The binder covers a largely helical patch on a bacterial regulatory protein, where acidic side chains lie among a few hydrophobic ones and exposed backbone groups.

Target sequence: MTIYYVYTTLYCMSPKKKLERTIYNRIRVLRTERDMSRAQLAELVDVNPQTIGALERGDHSPSLDLALRICDVFNLPIEAIFSRIPFTPLTAASLTQGA

Starting antibody Fv: VH: DVQLQESGPGLVKPSQSLSLTCTVTGYSISSVVLWNWIRQFPGNELEWMGYILNGRIIKYNPSLKSRISITRDTSKNQFFLQLNPVTTEDTATYYCARGLLKTFLFDYWGQGTLVTVSA VL: DIKMTQSPSLMSASPGEKVTMTCSASSSVDFFYWYQQKPRSSPKPWIYLASNLASGVPARFSGSGSGTSYSLTISSMEAEDAATYYCQQLKDRLFTFGAGTKLEIK

Predicted structure:
Amino acid sequence: MTIYYVYTTLYCMSPKKKLERTIYNRIRVLRTERDMSRAQLAELVDVNPQTIGALERGDHSPSLDLALRICDVFNLPIEAIFSRIPFTPLTAASLTQGA
Amino acid sequence: DVQLQESGPGLVKPSQSLSLTCTVTGYSISSVVLWNWIRQFPGNELEWMGYILNGRIIKYNPSLKSRISITRDTSKNQFFLQLNPVTTEDTATYYCARGLLKTFLFDYWGQGTLVTVSA
Amino acid sequence: DIKMTQSPSLMSASPGEKVTMTCSASSSVDFFYWYQQKPRSSPKPWIYLASNLASGVPARFSGSGSGTSYSLTISSMEAEDAATYYCQQLKDRLFTFGAGTKLEIK
Repeated sequence: MTIYYVYTTLYCMSPKKKLERTIYNRIRVLRTERDMSRAQLAELVDVNPQTIGALERGDHSPSLDLALRICDVFNLPIEAIFSRIPFTPLTAASLTQGA
Repeated sequence: DVQLQESGPGLVKPSQSLSLTCTVTGYSISSVVLWNWIRQFPGNELEWMGYILNGRIIKYNPSLKSRISITRDTSKNQFFLQLNPVTTEDTATYYCARGLLKTFLFDYWGQGTLVTVSA
Repeated sequence: DIKMTQSPSLMSASPGEKVTMTCSASSSVDFFYWYQQKPRSSPKPWIYLASNLASGVPARFSGSGSGTSYSLTISSMEAEDAATYYCQQLKDRLFTFGAGTKLEIK
């Protein structure tokens, strides 16, 4: 009985934002390092500039397809741009691993 | 310095395939920039045909989408245009050009190669 | 698709004259450019992002405009400025050129 109620409660709980994990990104850092406007990045990845802004602020998570297109623009693996944990500042360990 | 040079046949028959090569020197084609094909018709009208970015992001002019393919070979530092099938209306001077990622400016152009489509 | 209309299609100017040519778009564009082309040569970058001079472009050239209306101005015509000038836009992943303005020296 107790286990059954717990499973039923979990399945009924679905406010989308409350269940989503935070996905951190470096889009703003990488874009600005390359002197690229939001509009320029948006053009390359086929979205509105407002979508780039929302991603940078963390208001939305990208689809997998959009995330991969962003990775292609920066020529970086997805782990370099998106993470489930906060990005650390660029350190010697992080830079030396990229050899 | 950066140079782009088009090569390929100058004469192609209707219904066949047009294949052009852009050879890039002084700059790596693996760099994150736009590698474009642009053509100029006998009446001097310019038409952007498409670009390839990083080998994986490819965009074509919708007017050509069923006929055009742009690819690259990083080992030869070259990128390619294929247009199939062609008609006499595809007669033009074909340019390859580098597009800057920051501005989308076409800053380096090849000298152009004339392709005539004629029976 | 955005249609680019350059005006005039052909013009002449004497040395020292101020020259202005225009390019209009059927709807607002995101990015705007000018290219210069001389006979038997490839186009050259001339003005980018509406108002910035490309490398090597003389200071007598300027670009202006926004939205649907853009212009290229030469403050004082020189013989070497005789060429065809193409406007070009980028919006919605499509690069579109105008038909060109041919500028001749009188």

All structures and binding outcomes here are computational estimates, and none has been measured. Binder residues are marked VH or VL and numbered sequentially along each chain; unmarked residues belong to the target.

At the start, CDR-H2 reaches target Asp72 and Asp46, CDR-H3 lies over Met36, Gln40 and Leu44, and the VL loops gather around Glu43. Each mutant is built on, and compared with, the best design so far, called the reference.

Carrying VL Lys91→Thr + VL Asp92→Asn, the binder forms a stronger predicted interaction than the starting design. Both CDR-L3 positions only graze Glu43, before and after, but VL Phe31 now rests against it. Removing a negative charge near a glutamate may help, though neither edit is tested alone. This mutant becomes the reference.

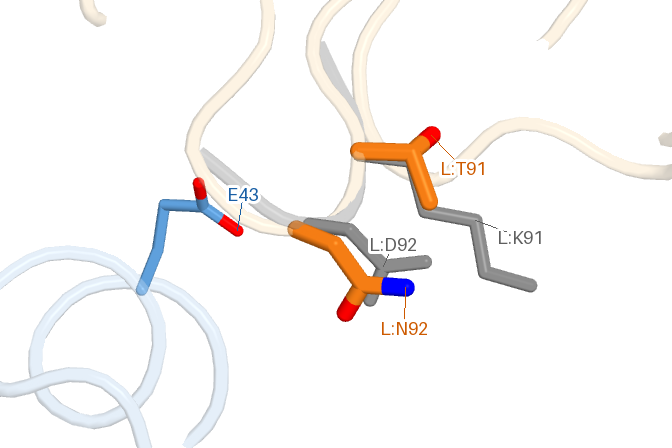
VL Lys91→Thr and VL Asp92→Asn beside target Glu43, with old side chains gray, new ones orange and target residues blue. In every panel, a dashed line is a polar contact in that particular model; the discussion ignores those that don't recur across predictions.

Computationally, VH Asn54→Glu + VH Phe104→Tyr + VL Arg93→Leu binds far less well than the reference. In the reference, VH Asn54 hydrogen-bonds to Asn75 and the Asp72 backbone, VH Phe104 lies against Gln40, Glu43 and Leu44, and VL Arg93 forms a salt bridge with Asp46. The mutant has no reliable pose. Adding an acid and removing a base plausibly suits this acidic surface poorly.

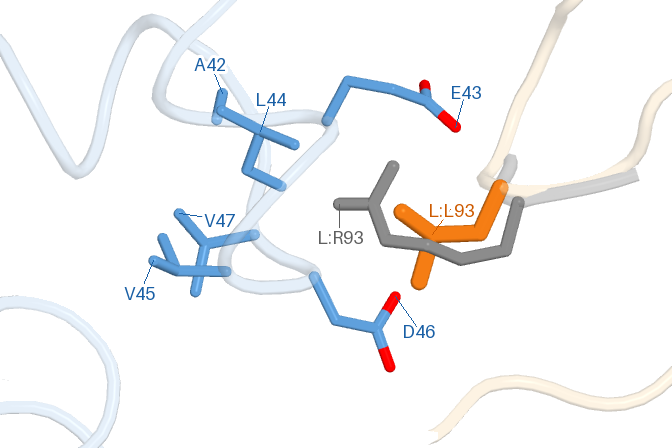
VL Arg93→Leu, overlaid on the reference pose, near target Glu43 and Asp46.

For VH Tyr51→Trp + VL Asp30→His + VL Phe31→Ser, the predicted effect is strongly unfavorable. VH Tyr51 only brushes Leu44 and VL Asp30 sits near the like-charged Glu43, whereas VL Phe31 covers Ala39, Gln40 and Glu43. Serine cannot replace that broad ring, which is one possible cause, but the mutant cannot be placed with confidence.

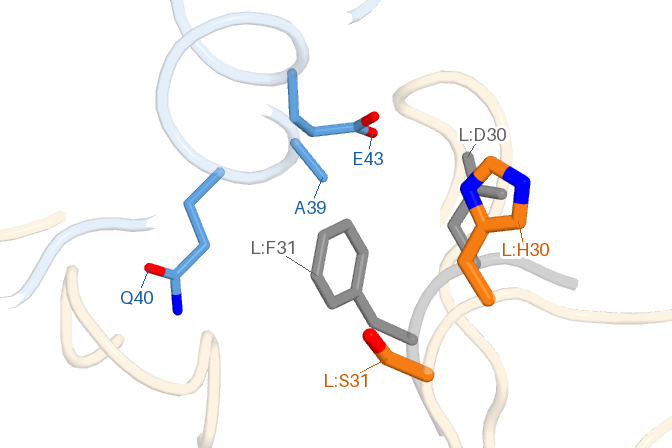
VL Phe31→Ser and VL Asp30→His with target Ala39, Gln40 and Glu43.

The VL Leu90→Ser + VL Arg93→Gln mutant is predicted to be much less able to bind. VL Leu90 normally leans on Glu43, next to the salt bridge from VL Arg93 to Asp46. Serine offers less packing surface and glutamine no charge, so either could explain why no dependable pose emerges.

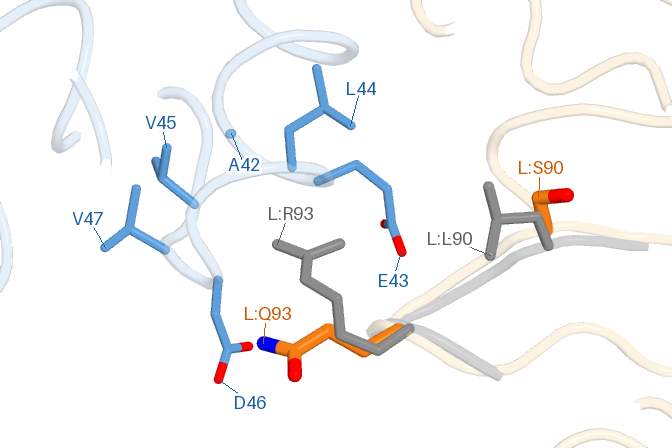
VL Arg93→Gln and VL Leu90→Ser, overlaid on the reference pose, near target Glu43 and Asp46.

Predicted affinity after VH Leu53→Asn stands far below that of the reference. The leucine makes only glancing contact with Leu44 and Val73, yet this single edit leaves the pose uncertain. A polar amide may fit badly beside these hydrophobic residues, or may disturb CDR-H2. A light contact is not necessarily dispensable.

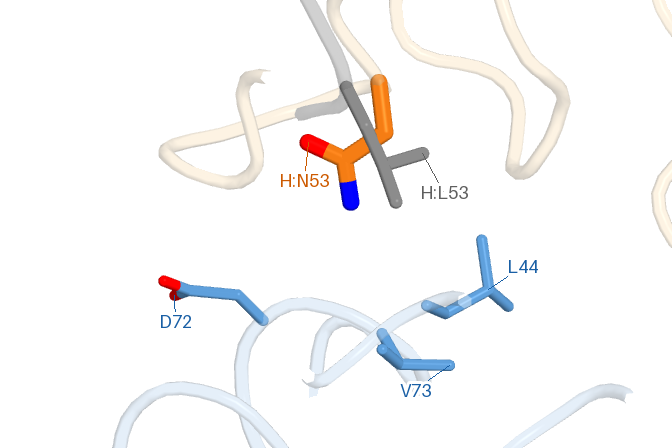
VH Leu53→Asn with target Leu44, Asp72 and Val73.

For VH Tyr51→His + VL Arg93→Leu, binding is expected to fall sharply. The pair alters a marginal contact with Leu44 and again removes the charge that pairs with Asp46. No trustworthy pose results; the lost charge is a suspect, though it is not isolated.

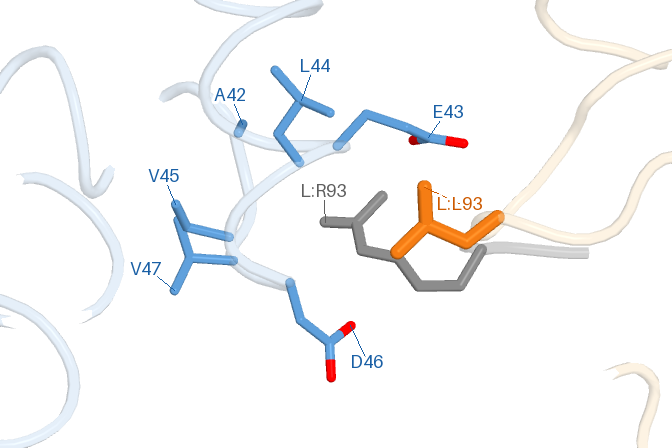
VL Arg93→Leu with target Glu43, Leu44 and Asp46.

Carrying VH Phe104→Leu, the binder forms a weaker predicted interaction than the reference. The phenylalanine spans Gln40, Glu43 and Leu44, while the leucine mutant has no well-defined pose. Hydrophobicity alone seems insufficient here, and the size and flatness of the ring probably matter.

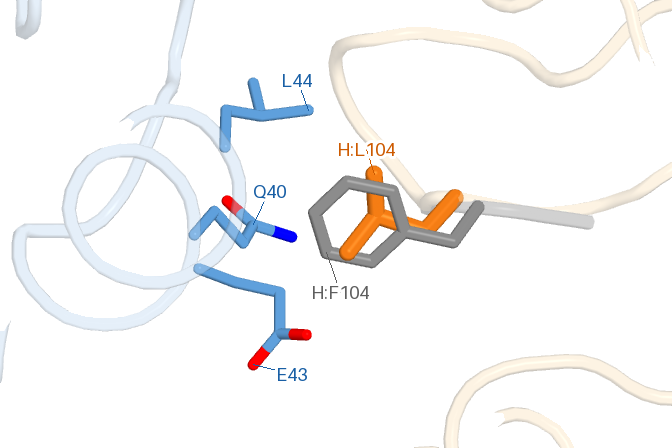
VH Phe104→Leu with target Gln40, Glu43 and Leu44.

Computationally, VH Lys59→Arg binds better than the reference. The lysine's salt bridge with Asp46 gives way to a hydrogen bond from arginine to the Leu44 backbone. Arginine's longer reach and multiple donors may suit that backbone well enough to offset its proximity to the positive target Arg69. This mutant becomes the reference.

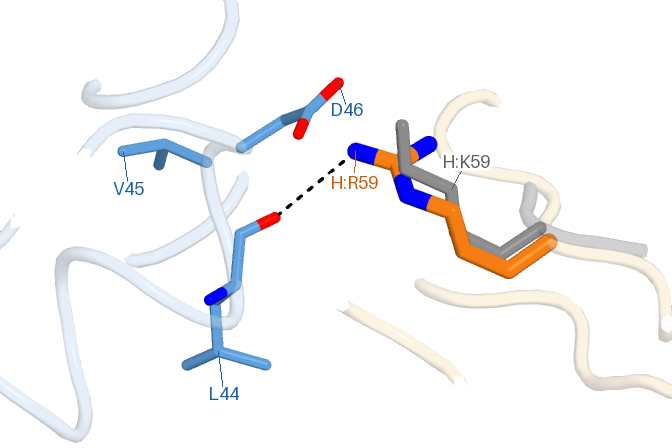
VH Lys59→Arg with target Leu44, Val45 and Asp46.

For VL Asp30→Asn, the predicted effect is about neutral. The aspartate lies near Glu43, and the asparagine makes no lasting contact. Relieving this apparent repulsion brings no clear gain, so it probably costs little. The reference is unchanged.

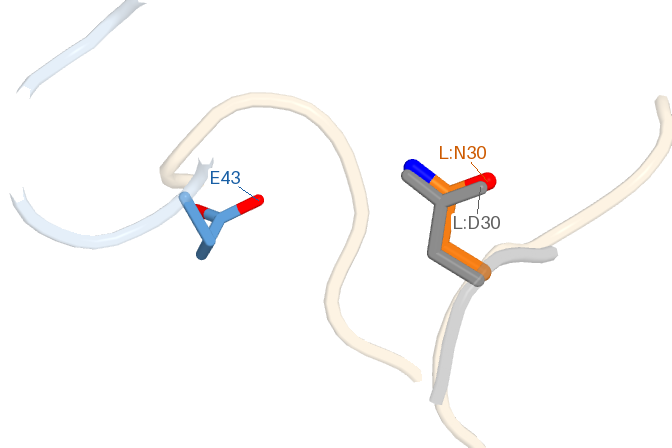
VL Asp30→Asn beside target Glu43.

The VH Ile57→Asp + VL Leu90→Phe + VL Arg93→Ser mutant is predicted to be far less able to bind. It puts an acid where isoleucine rests on Asp72, enlarges a side chain against Glu43 and removes the partner of Asp46. Any of these could contribute, and there is no credible pose to help separate them.

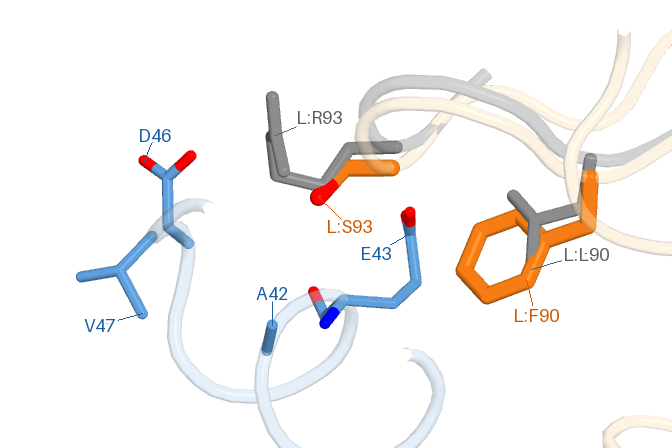
VL Arg93→Ser and VL Leu90→Phe, overlaid on the reference pose, near target Glu43 and Asp46.

Predicted affinity after VH Arg56→Lys stands below that of the reference. Lysine keeps both the packing and the salt bridge with Asp72. Elsewhere, VH Asn54 settles against Asn75 and VH Arg59 is no longer close to Arg69. These contacts do not explain the decline.

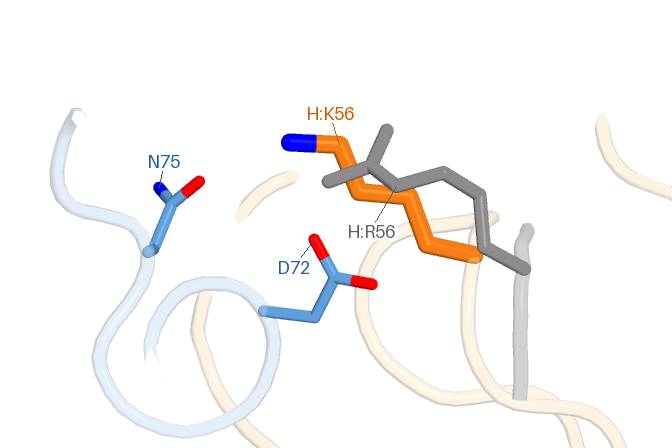
VH Arg56→Lys with target Asp72 and Asn75.

For VL Leu90→Val, binding is expected to fall. Valine still meets Glu43, but a salt bridge between VH Lys102 and Asp35 disappears. The shorter, branched side chain may seat the binder a little differently.

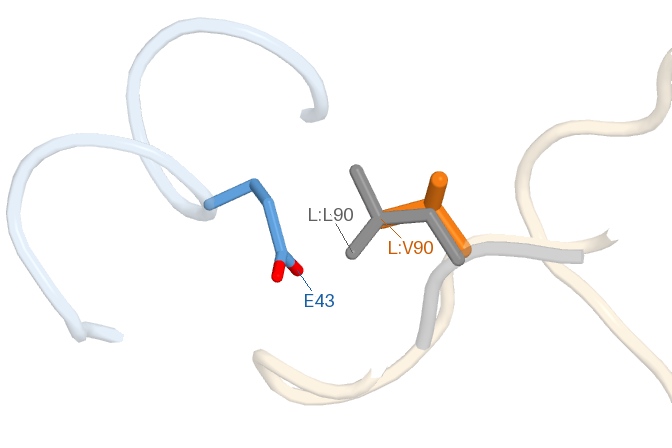
VL Leu90→Val beside target Glu43.

Carrying VH Tyr51→Thr + VH Leu101→Trp, the binder forms a much weaker predicted interaction, with no convincing pose. VH Leu101 normally nestles against the hydrophobic Met36 and Leu44, where tryptophan may be too bulky. Losing the VH Tyr51 ring near Leu44 could also matter.

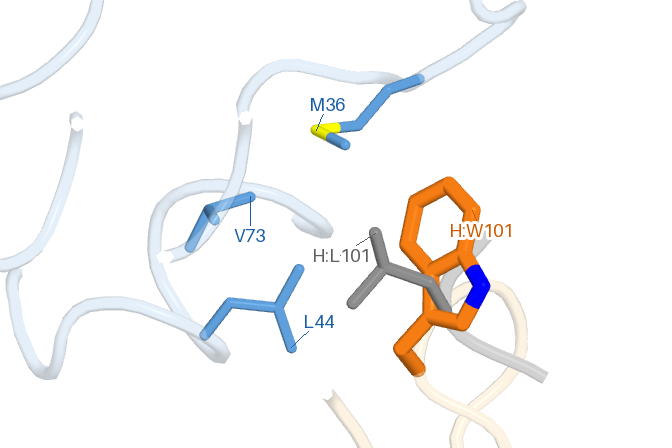
VH Leu101→Trp with target Met36, Leu44 and Val73.

Computationally, VH Ile57→Val + VL Asp30→His binds far less well than the reference. Valine still lies against Asp72, histidine finds no persistent partner, and VH Leu53 gains contact with Val73. Nothing in these contacts accounts for so large a loss.

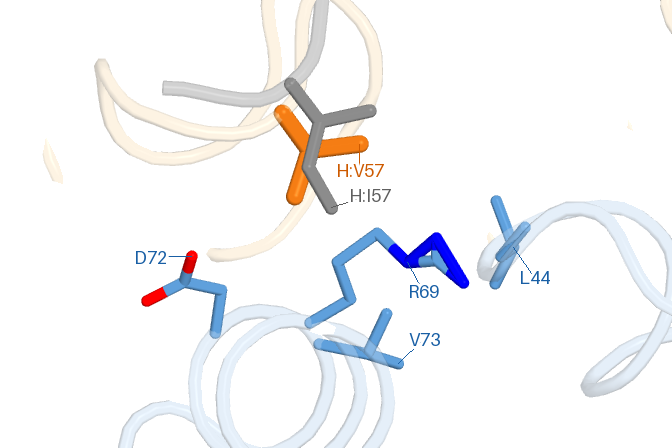
VH Ile57→Val with target Leu44, Arg69, Asp72 and Val73.

For VH Arg56→Lys + VH Gly99→Ala + VL Thr91→Lys, the predicted effect is strongly favorable. VH Lys56 stays against Asp72 but trades the salt bridge for a hydrogen bond to Asn75. VH Ala99 makes no stable contact, and the restored VL Lys91 only skims Glu43. Around them, VH Leu53 packs against Val73, while VH Asn54 bonds to the Val73 backbone and rests on Asn75. VH Arg59 is no longer near Arg69, VH Val32 leaves Asn75, and the salt bridge from VH Lys102 to Asp35 is lost.

Since VH Arg56→Lys alone is unfavorable, its effect appears to depend on context. Alanine might stiffen CDR-H3, but no single edit can take the credit. This mutant becomes the reference.

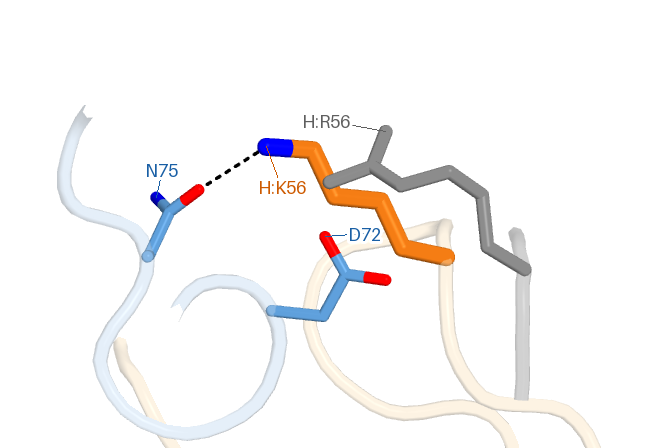
VH Arg56→Lys with target Asp72 and Asn75.

That design is the best overall, with a confidently modelled interface and far better predicted binding than the start. Its net edits are VH Arg56→Lys + VH Lys59→Arg + VH Gly99→Ala + VL Asp92→Asn.

Final sequence: VH: DVQLQESGPGLVKPSQSLSLTCTVTGYSISSVVLWNWIRQFPGNELEWMGYILNGKIIRYNPSLKSRISITRDTSKNQFFLQLNPVTTEDTATYYCARALLKTFLFDYWGQGTLVTVSA VL: DIKMTQSPSLMSASPGEKVTMTCSASSSVDFFYWYQQKPRSSPKPWIYLASNLASGVPARFSGSGSGTSYSLTISSMEAEDAATYYCQQLKNRLFTFGAGTKLEIK

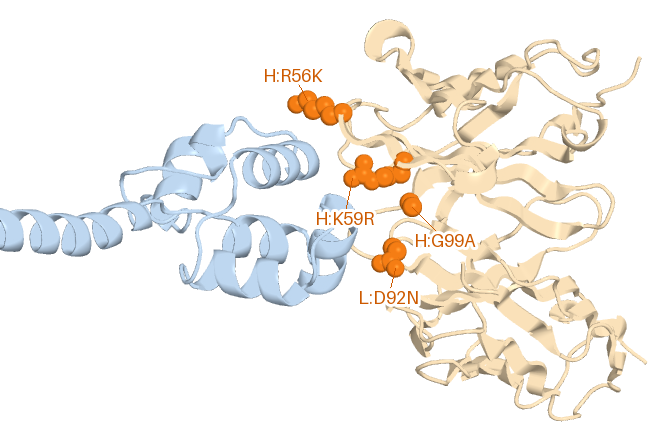
The final complex, with the target pale blue, the binder pale orange and side chains that differ from the start as orange spheres.

Against this target, the predictions favor hydrophobic packing bordered by hydrogen-bond donors and positive charges. Single edits support an aromatic ring at VH 104 over Gln40, Glu43 and Leu44, leucine at VH 53 beside Val73, leucine at VL 90 against Glu43, and arginine at VH 59 reaching the Leu44 backbone.

Combined edits, which are weaker evidence, favor keeping VL Arg93 opposite Asp46, VL Phe31 across the helix, VH Leu101 on Met36 and Leu44, VH Tyr51 near Leu44, and VH Asn54 and VH Ile57 at Asp72 and Val73. They also favor a neutral amide at VL 92, and lysine at VH 56 when accompanied by VH Ala99 and VL Lys91.

The predictions argue against shrinking the packing residues or making them polar and, less certainly, against new acids near Asp72 or extra bulk at VH 101. Salt bridges alone are a poor guide, since predicted binding can improve even as they are lost.